Side-chain changes at a minibinder interface

The target was 2,3-dihydroxy-2,3-dihydro-phenylpropionate dehydrogenase from Enterobacteriaceae.

Target sequence, possibly a single domain: MSDLHNESIFITGGGSGLGLALVERFIEEGAQVATLELSAAKVASLRQRFGEYILAVEGNVTCYADYQRAVDQILTRSGKLDCFYRQCGHLGSQCLTG

Starting binder sequence: SPSSWKKVIFRVSEKGRKNAKKYADRLDEKFGEEGNVRIYPSPDGRSIILEPKDPNRPLSDKALADIVFETHLLAGKDIVEVELQ

Computed backbone of the complex, before any changes:
């Protein structure tokens, strides 16, 4: 049996581009997926499209408090966080330091 | 600043570092011989890196997500964080 049904995956910026493609693929394969997305419209779209299979949290990916709130919600739903997919420039990234 | 060709960095857990080269070699054999990607371990062995062979022929988001997912499926128990550049 695949272990993906027990995996808790957090993807920042999951409302568009590669992030959305990852959200789509991980949900399709049975993982528990959460995302932190600034755009309320993208959050609404994700919830409409994926329903209970996504935890879409509205928040600023550059704001630590918003990350904390998203992680707290993930832990409440899933009990754990197994892997964190983050884009360059989001909190926890070093790619934009000058 | 102008965007560069996207790179994906899979950070390997401390316990998984002994497997990083094996995973990278398997993925590169599967995707690199026929595709526009190369997959290799970082010099310090702490990451698996996926990048385009030809930056002028970028993969679609869906195609890249499929390769990223296959990497997670093969090596995911040893991967703790993934950076999308």
């Amino acid at each position: 049996m695949s272990d993906l049904h027990n995996e808790s995956i957090f993807i920042t910026g999951g409302g568009s581009g590669l992030g959305l493609a990852l959200v789509e693929r991980f949900i399709e394969e049975g993982a528990q997926v959460a995302t932190l997305e600034l755009s309320a419209a993208k959050v609404a779209s994700l919830r409409q499209r994926f329903g209970e299979y996504i935890l879409a949290v509205e928040g600023n990916v550059t704001c630590y408090a918003d990350y904390q709130r998203a992680v707290d919600q993930i832990l409440t739903r899933s009990g754990k966080l197994d892997c964190f997919y983050r884009q360059c420039g989001h909190l926890g990234s070093q790619c934009l330091t000058g | 600043s102008p965007s560069s060709w996207k790179k994906v960095i899979f950070r390997v857990s401390e316990k998984g570092r002994k497997n990083a080269k094996k995973y990278a070699d398997r993925l590169d054999e599967k995707f690199g011989e026929e595709g526009n990607v190369r997959i290799y371990p970082s010099p310090d062995g702490r990451s698996i890196i996926l990048e385009p062979k030809d930056p002028n022929r970028p993969l679609s988001d869906k195609a890249l997500a499929d390769i990223v997912f296959e990497t997670h499926l093969l090596a995911g128990k040893d991967i703790v964080e993934v950076e999308l550049q």

Every structure and binding outcome described here came from computation, and none was measured in an experiment.

1. The first variant, p.Phe69Tyr/p.Glu70Asp/p.Val80Ile, took the starting binder as its parent sequence. In binder helix 2, Phe69 lay against target Leu4, Arg25, Phe26 and Glu29, while the other two sites were peripheral. With these changes in place, predicted binding stayed about level, and the parent sequence was kept. Tyr69 preserved the packing and hydrogen-bonded to target Glu29, a bond that perhaps only replaced one with water.

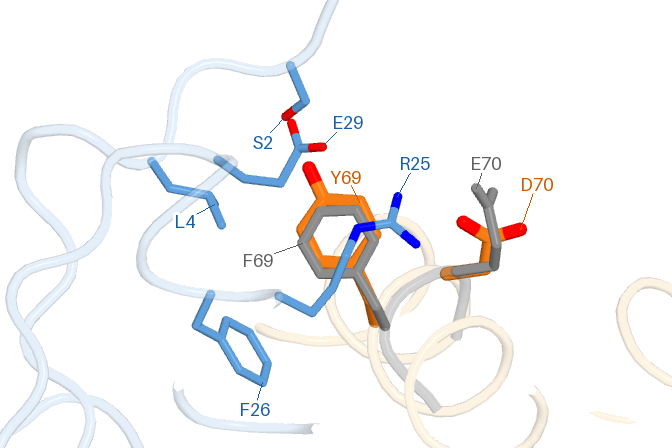
Binder changes p.Phe69Tyr/p.Glu70Asp near target Arg25, Phe26 and Glu29, with old side chains gray, new ones orange and target residues blue. The close-ups each come from a single predicted structure, whose polar contacts are dashed; the discussion ignores those that don't recur across predictions.

2. Variant p.Asp66Glu/p.Val68Ile/p.Phe69Val altered helix 2, where Asp66 formed a salt bridge with target Arg25, Val68 touched target Leu22 and Tyr85, and Phe69 covered the patch around target Phe26. These changes moved modelled binding up, and the variant became the parent sequence. Glu66 and Ile68 kept the same partners, Val69 touched only target Arg25 and Phe26, and binder Leu73 reached target Leu4. Redistributing hydrophobic bulk may have seated the helix better, although no single change could be credited.

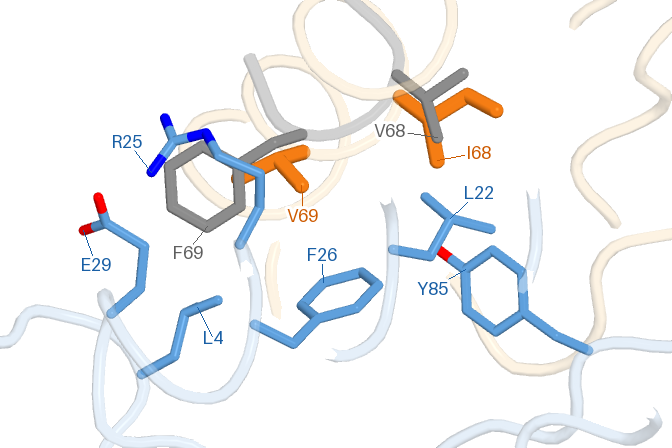
Binder changes p.Phe69Val/p.Val68Ile near target Leu22, Arg25, Phe26 and Tyr85.

3. The single change p.His72Gln replaced a helix 2 histidine that contacted target Leu4, Ile9, Phe26 and Cys83 and hydrogen-bonded to target Tyr85. With glutamine, the binder was expected to bind more tightly, and the change was carried forward. Gln72 kept all these partners except Cys83. A flexible amide may have suited this partly polar pocket, but the contacts did not clearly explain the gain.

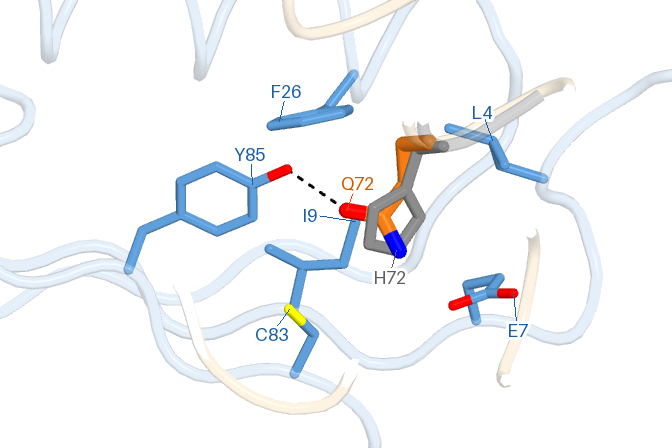
Binder change p.His72Gln among target Leu4, Ile9, Phe26 and Tyr85.

4. Variant p.Glu66Trp/p.Lys77Asn/p.Glu83Ser replaced charged residues in helix 2, the following loop and strand 4, which paired with target Arg25, Asp82 and Arg86, respectively. Predicted binding deteriorated relative to the parent sequence, and the variant was dropped. Trp66 still rested on target Arg25, but Asn77 and Ser83 only grazed the target. The loss of salt bridges, along with hydrogen bonds to target Asn6, Glu7 and Ser93, was a likely cause.

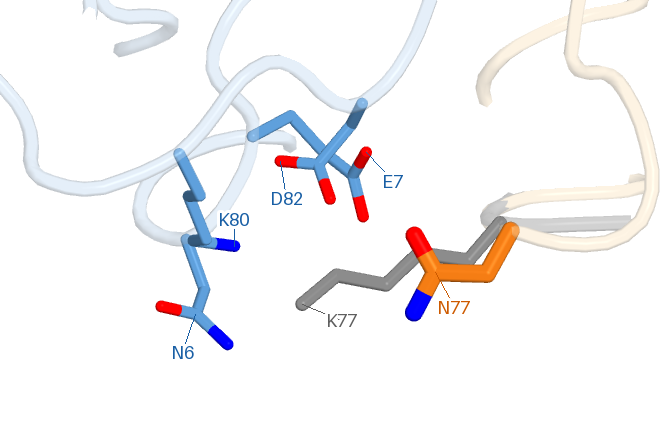
Binder change p.Lys77Asn near target Asn6, Glu7 and Asp82.

5. Variant p.Ala65Phe/p.Ile68Met/p.Val82Gln involved the hydrophobic center. Ala65 touched target Ala21 and Leu22, Ile68 touched target Leu18, Leu22 and Tyr85, and Val82 in strand 4 also met that tyrosine. With these changes in place, computed binding fell sharply, and none was kept. Phe65 spread onto target Leu18 and Arg25, Met68 lost target Leu18, and Gln82 hydrogen-bonded to target Tyr85. Binder Glu66 lost its salt bridge, suggesting that the added bulk disturbed a close fit.

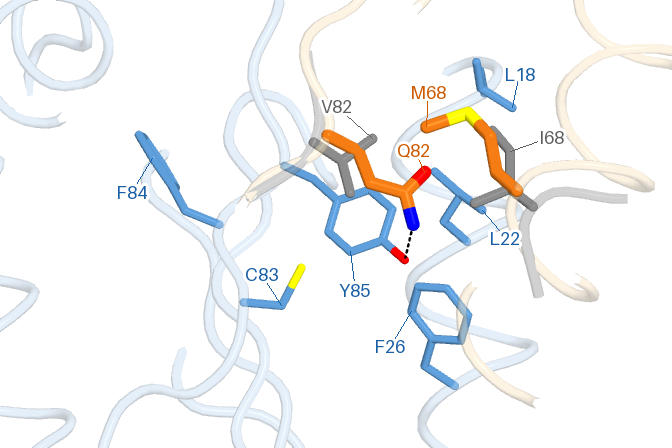
Binder changes p.Val82Gln/p.Ile68Met near target Leu18, Leu22 and Tyr85.

6. In p.Arg11Gln/p.Asp61Glu/p.Lys77Tyr, the original Arg11 had no stable partner, Asp61 in helix 2 met target Gly17 and Leu18, and Lys77 engaged target Asn6, Glu7 and Asp82. These changes left predicted binding essentially flat, so the parent sequence stood. Glu61 behaved like aspartate, and Tyr77 kept the loop's hydrogen bonds and packing without the salt bridge. A positive charge at position 77 therefore appeared dispensable.

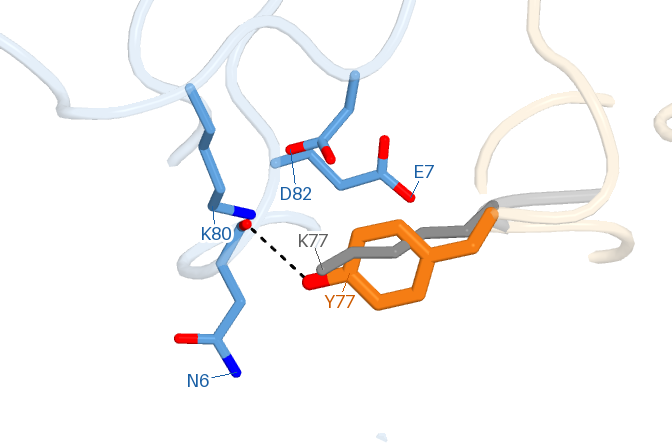
Binder change p.Lys77Tyr beside target Asn6, Glu7 and Asp82.

7. Variant p.Glu66Ser/p.Val69Phe/p.Gln72Phe ran along helix 2, where Glu66 paired with target Arg25, Val69 touched target Arg25 and Phe26, and Gln72 hydrogen-bonded to target Tyr85. This binder was expected to bind much less tightly and was set aside. The salt bridge and hydrogen bond disappeared, and binder Leu73 lost target Asp3 and Leu4. Both new rings found packing partners, but together they may have crowded the helix while leaving polar groups unpaired.

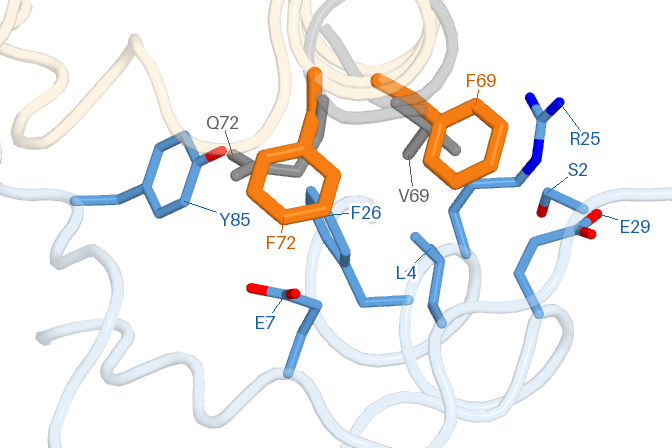
Binder changes p.Gln72Phe/p.Val69Phe near target Leu4, Phe26 and Tyr85.

8. The change p.Asn36Leu fell in a binder loop that made no lasting contact with the target. Modelled binding held about steady, and the parent sequence was retained. Leu36 found no partner either, so its added hydrophobic surface presumably had nothing on the target to act upon.

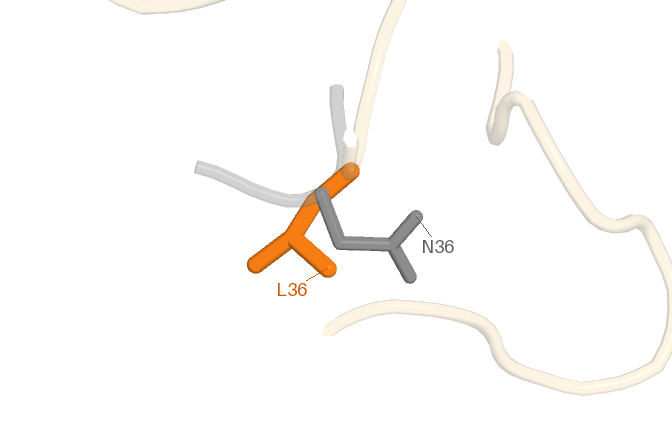
Binder change p.Asn36Leu, with no target residue near enough to be drawn.

9. Variant p.Ile68Leu/p.Ile79Lys/p.Val80Thr replaced the isoleucine facing target Leu18, Leu22 and Tyr85, a peripheral loop residue, and a valine whose backbone paired with target Phe84. With these changes in place, predicted binding fell, and they were discarded. Leu68 reached only target Leu22, although Thr80 added a backbone bond to target Asp82. Leucine and isoleucine are the same size, so the branching at position 68 may have mattered.

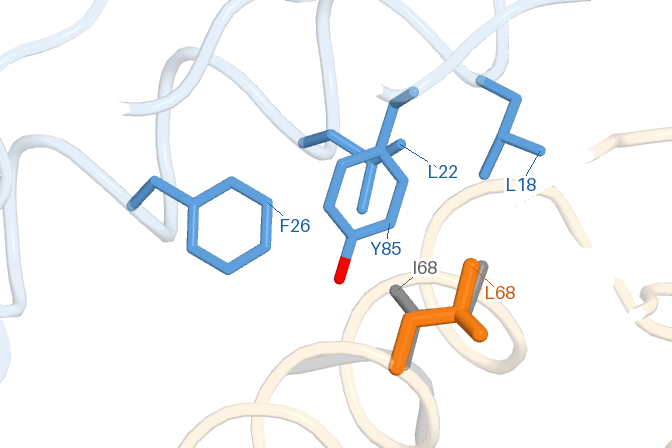
Binder change p.Ile68Leu near target Leu18, Leu22 and Tyr85.

10. In p.Glu66Asp/p.Val82Lys/p.Leu84Pro, the original Glu66 paired with target Arg25, while Val82 and Leu84 made backbone hydrogen bonds along target Phe84, Arg86 and Cys88. These changes sent computed binding far down and were not kept. Asp66 preserved the salt bridge, but Lys82 and Pro84 lost contact and the binder shifted on the target. Proline lacks a backbone NH, and lysine brought charge to a nonpolar site, so either could have broken the strand pairing.

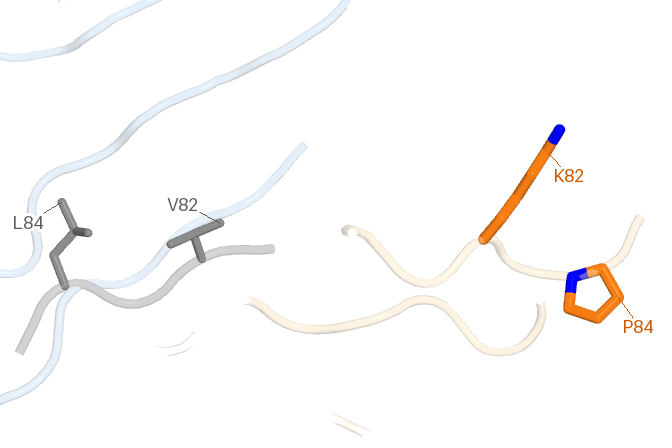
Binder changes p.Leu84Pro/p.Val82Lys, with the old binder laid over the new pose and no target residue close enough to draw.

11. Variant p.Ile68Phe/p.Gly76Ser/p.Val82Ile enlarged Ile68 and Val82, which both touched target Tyr85, and a loop glycine that brushed target Glu7. The binder was expected to bind far less tightly, so the parent sequence remained. Phe68 kept target Leu18 and Leu22 but lost Tyr85, and Ile82 lost its backbone bond to target Phe84. The space around that tyrosine seemed too tight for the larger pair.

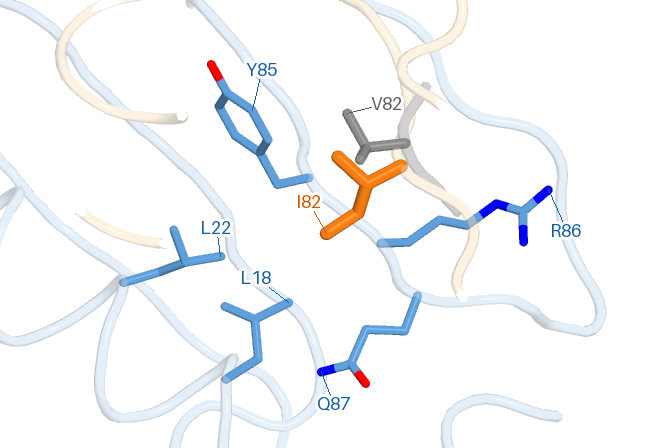
Binder change p.Val82Ile near target Tyr85 and Arg86, with the old binder laid over the new pose.

12. In p.Asp61Pro/p.Ala65Val/p.Glu83His, the original residues contacted target Gly17 and Leu18, Ala21 and Leu22, and Arg86 and Ser93, respectively. Predicted binding held roughly steady, and the parent sequence stayed. Pro61 lost contact, Val65 kept alanine's partners, and His83 traded the salt bridge with target Arg86 for packing while still bonding to target Ser93. Neither acidic side chain appeared essential.

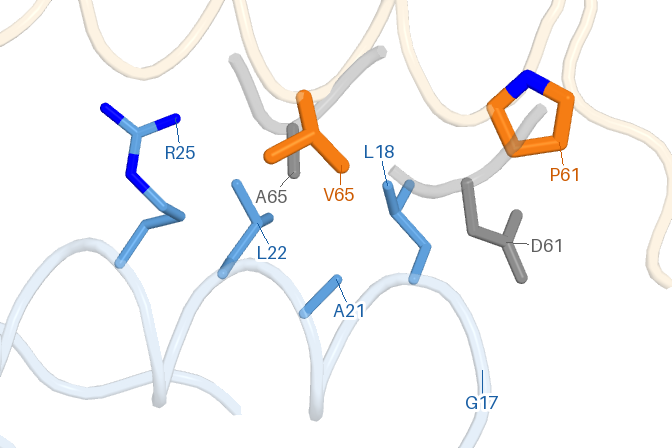
Binder changes p.Ala65Val/p.Asp61Pro near target Gly17, Leu18, Ala21 and Leu22.

13. Variant p.Glu66Gln/p.Glu81Tyr/p.Val82Leu replaced the glutamates paired with target Arg25 and Arg86 and the valine against target Tyr85. With these changes in place, modelled binding fell steeply, and the variant was dropped. Gln66 hydrogen-bonded to target Arg25, Tyr81 made only glancing contact, and binder Val80 lost its backbone bond to target Phe84. Leu82 kept valine's contacts, but its bulk may have strained the strand pairing, compounding the loss of the salt bridges.

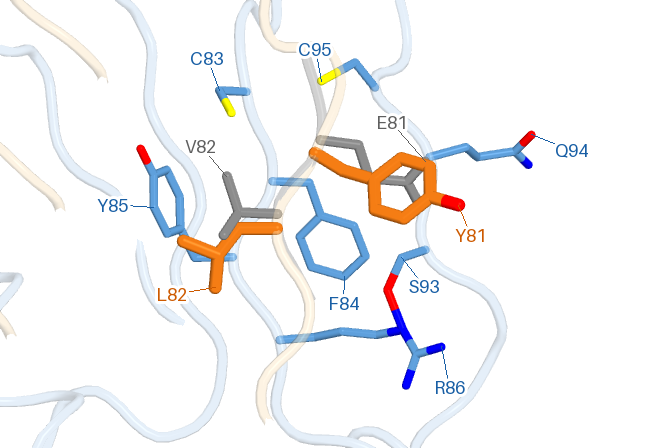
Binder changes p.Val82Leu/p.Glu81Tyr along target Phe84, Tyr85 and Arg86.

14. Variant p.Arg11Glu/p.Lys21Glu/p.Leu64Glu reversed two charges that had no regular target partner and replaced a helix 2 leucine touching target Leu18. These changes left computed binding about flat and were not adopted. Glu64 still leaned on target Leu18, probably through its methylene groups, which would leave its carboxylate free to face water.

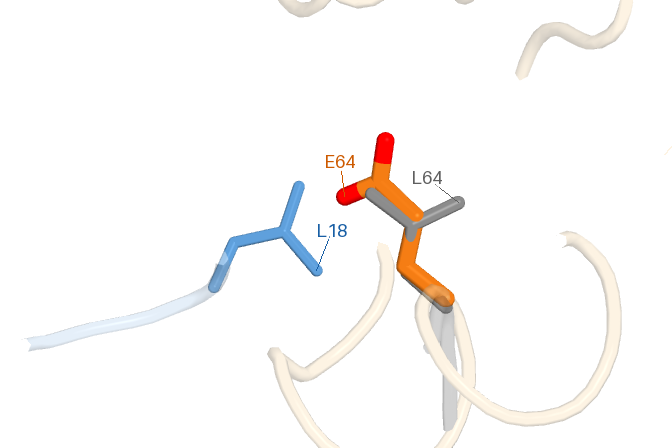
Binder change p.Leu64Glu beside target Leu18.

15. Variant p.Leu27Ile/p.Pro52Met/p.Val82Gly altered two residues outside the interface and removed the side chain resting on target Tyr85 from strand 4. The binder was expected to bind more tightly and became the parent sequence. Gly82 kept the backbone bonds to target Phe84 and Arg86, and binder Trp5 gained packing against target Leu18, Gln87 and Cys88. Removing bulk plausibly let the binder settle closer, although the two noncontacting changes could also have contributed.

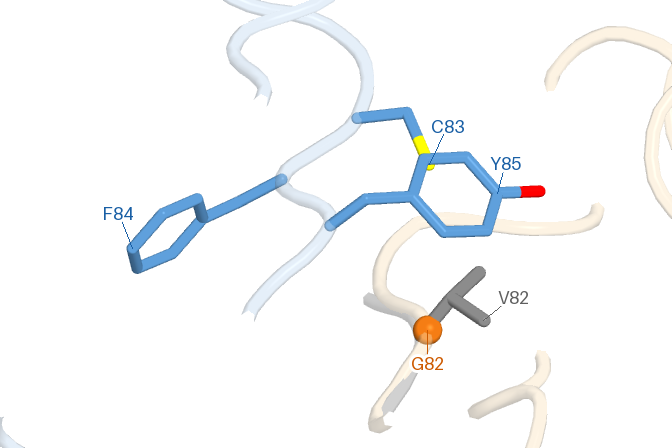
Binder change p.Val82Gly beside target Cys83, Phe84 and Tyr85.

16. In p.Ile9Arg/p.Ile79Phe/p.Gln85Lys, the two isoleucines had little or no target contact, while binder Gln85 touched target Leu96 and hydrogen-bonded to the backbone of target Gln94. Predicted binding deteriorated, and the parent sequence was kept. Arg9 in strand 1 came near target Arg86, Phe79 stayed peripheral, and Lys85 lost the hydrogen bond. Charge repulsion and a looser strand end were both plausible causes.

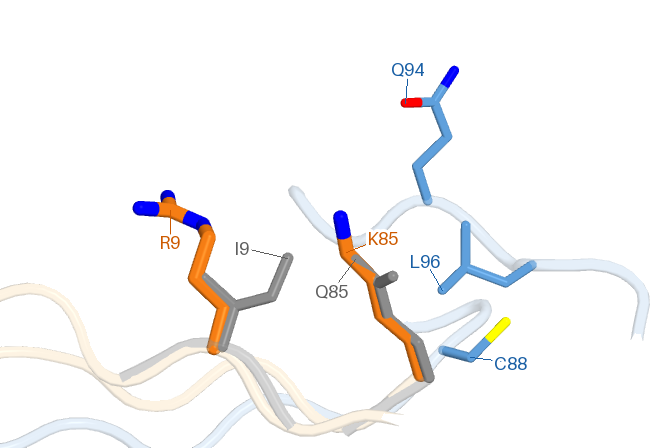
Binder changes p.Gln85Lys/p.Ile9Arg near target Cys88, Gln94 and Leu96.

17. Variant p.Lys77His/p.Glu81Asp/p.Glu83Pro replaced the lysine against target Glu7 and Asp82 and two strand 4 glutamates that touched target Arg86. With these changes in place, computed binding fell a long way, and none was retained. Asp81 kept a salt bridge, but His77 disengaged and Pro83 lost the hydrogen bonds to target Ser93 and Gln94. Binder Val80 also lost its backbone bond, suggesting that proline distorted the strand.

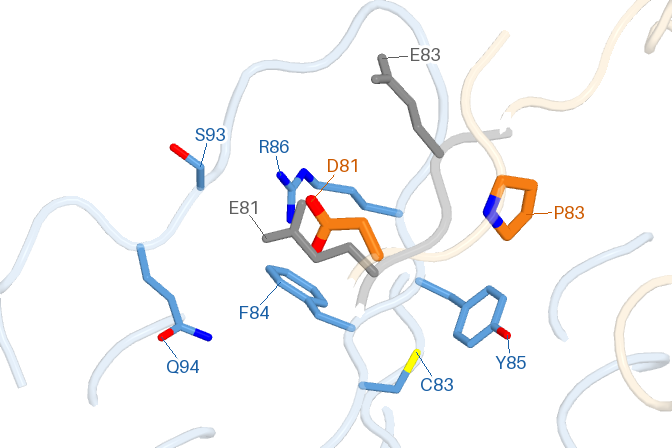
Binder changes p.Glu81Asp/p.Glu83Pro near target Phe84, Arg86, Ser93 and Gln94.

18. In p.Trp5Ser/p.Ala65Leu/p.Lys77Arg, the original Trp5 covered target Leu18, Gln87 and Cys88, Ala65 faced target Ala21 and Leu22, and Lys77 met target Glu7 and Asp82. These changes brought predicted binding down and were discarded. Leu65 broadened its packing and Arg77 formed a salt bridge with target Asp82, but Ser5 scarcely reached the target and binder Asp61 lost its contacts. Losing the indole ring, or crowding at position 65, probably outweighed the gains.

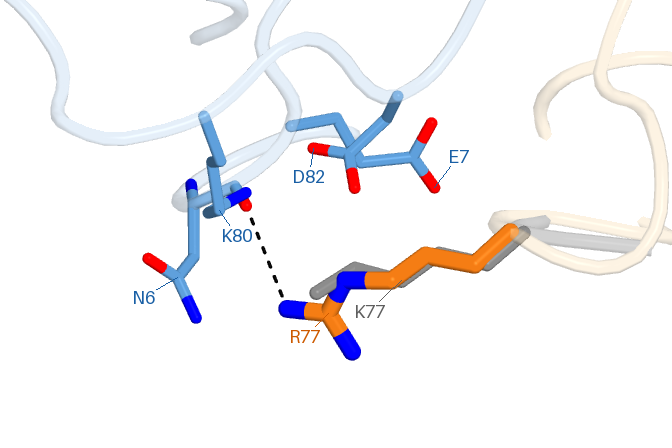
Binder change p.Lys77Arg near target Asn6, Glu7, Lys80 and Asp82.

19. The change p.Gln72His restored the starting residue where glutamine now touched target Leu4 and Phe26 and hydrogen-bonded to target Glu7 and Tyr85. Modelled binding held about steady, and Gln72 stayed. His72 made the same hydrogen bonds and added packing against target Cys83 and Tyr85. Glutamine's earlier advantage may therefore have depended on the surrounding sequence.

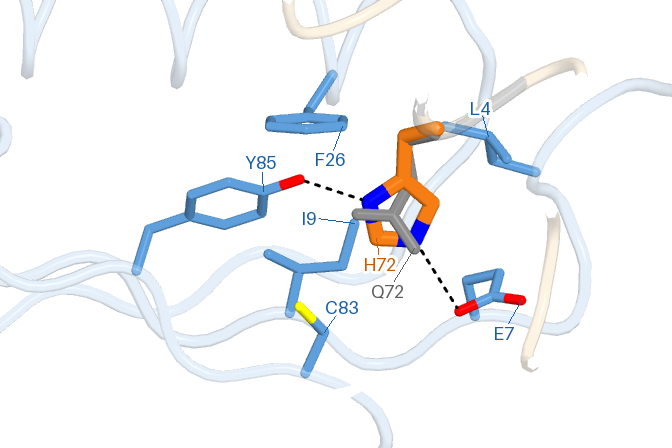
Binder change p.Gln72His among target Leu4, Glu7, Phe26 and Tyr85.

The best design was variant 15, which carried p.Leu27Ile/p.Pro52Met/p.Asp66Glu/p.Val68Ile/p.Phe69Val/p.His72Gln/p.Val82Gly. It was predicted to bind far better than the starting binder, and its interface was modelled with confidence.

Final binder sequence: SPSSWKKVIFRVSEKGRKNAKKYADRIDEKFGEEGNVRIYPSPDGRSIILEMKDPNRPLSDKALAEIIVETQLLAGKDIVEGELQ

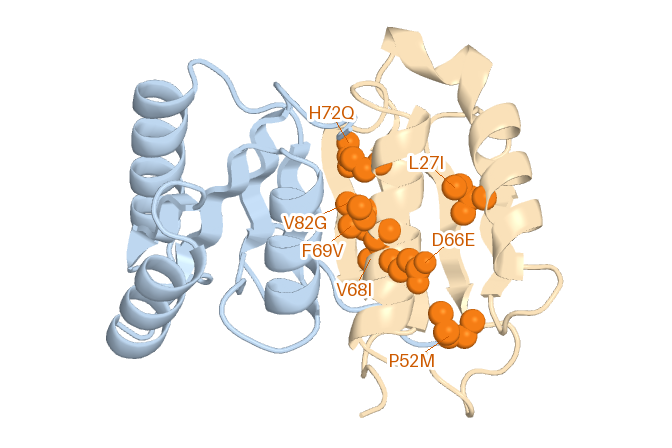
The final complex, with the target pale blue, the binder pale orange and side chains that differ from the start shown as orange spheres.

The predictions favored a binder that laid helix 2 across target Leu18, Leu22 and Phe26. That helix did best with a small residue at 65, isoleucine at 68, a compact valine at 69, and glutamine or histidine at 72 to hydrogen-bond with target Glu7 and Tyr85. Binder Trp5 and Leu73 extended the hydrophobic contact, while positions 61 and 64 tolerated change. Lysine or tyrosine at 77 kept the loop against target Glu7.

The predictions also favored unbroken backbone pairing of binder positions 80, 82 and 84 with target Phe84, Arg86 and Cys88. Glycine was preferred at 82, supported by Glu81 opposite target Arg86, Leu84 against target Leu18, and Gln85 bonding to target Gln94. They disfavored proline in this strand, anything larger than valine at 82, bulky residues at 65, phenylalanine at 72 and added positive charge near target Arg86, although each of these cautions was inferred from variants carrying several changes at once.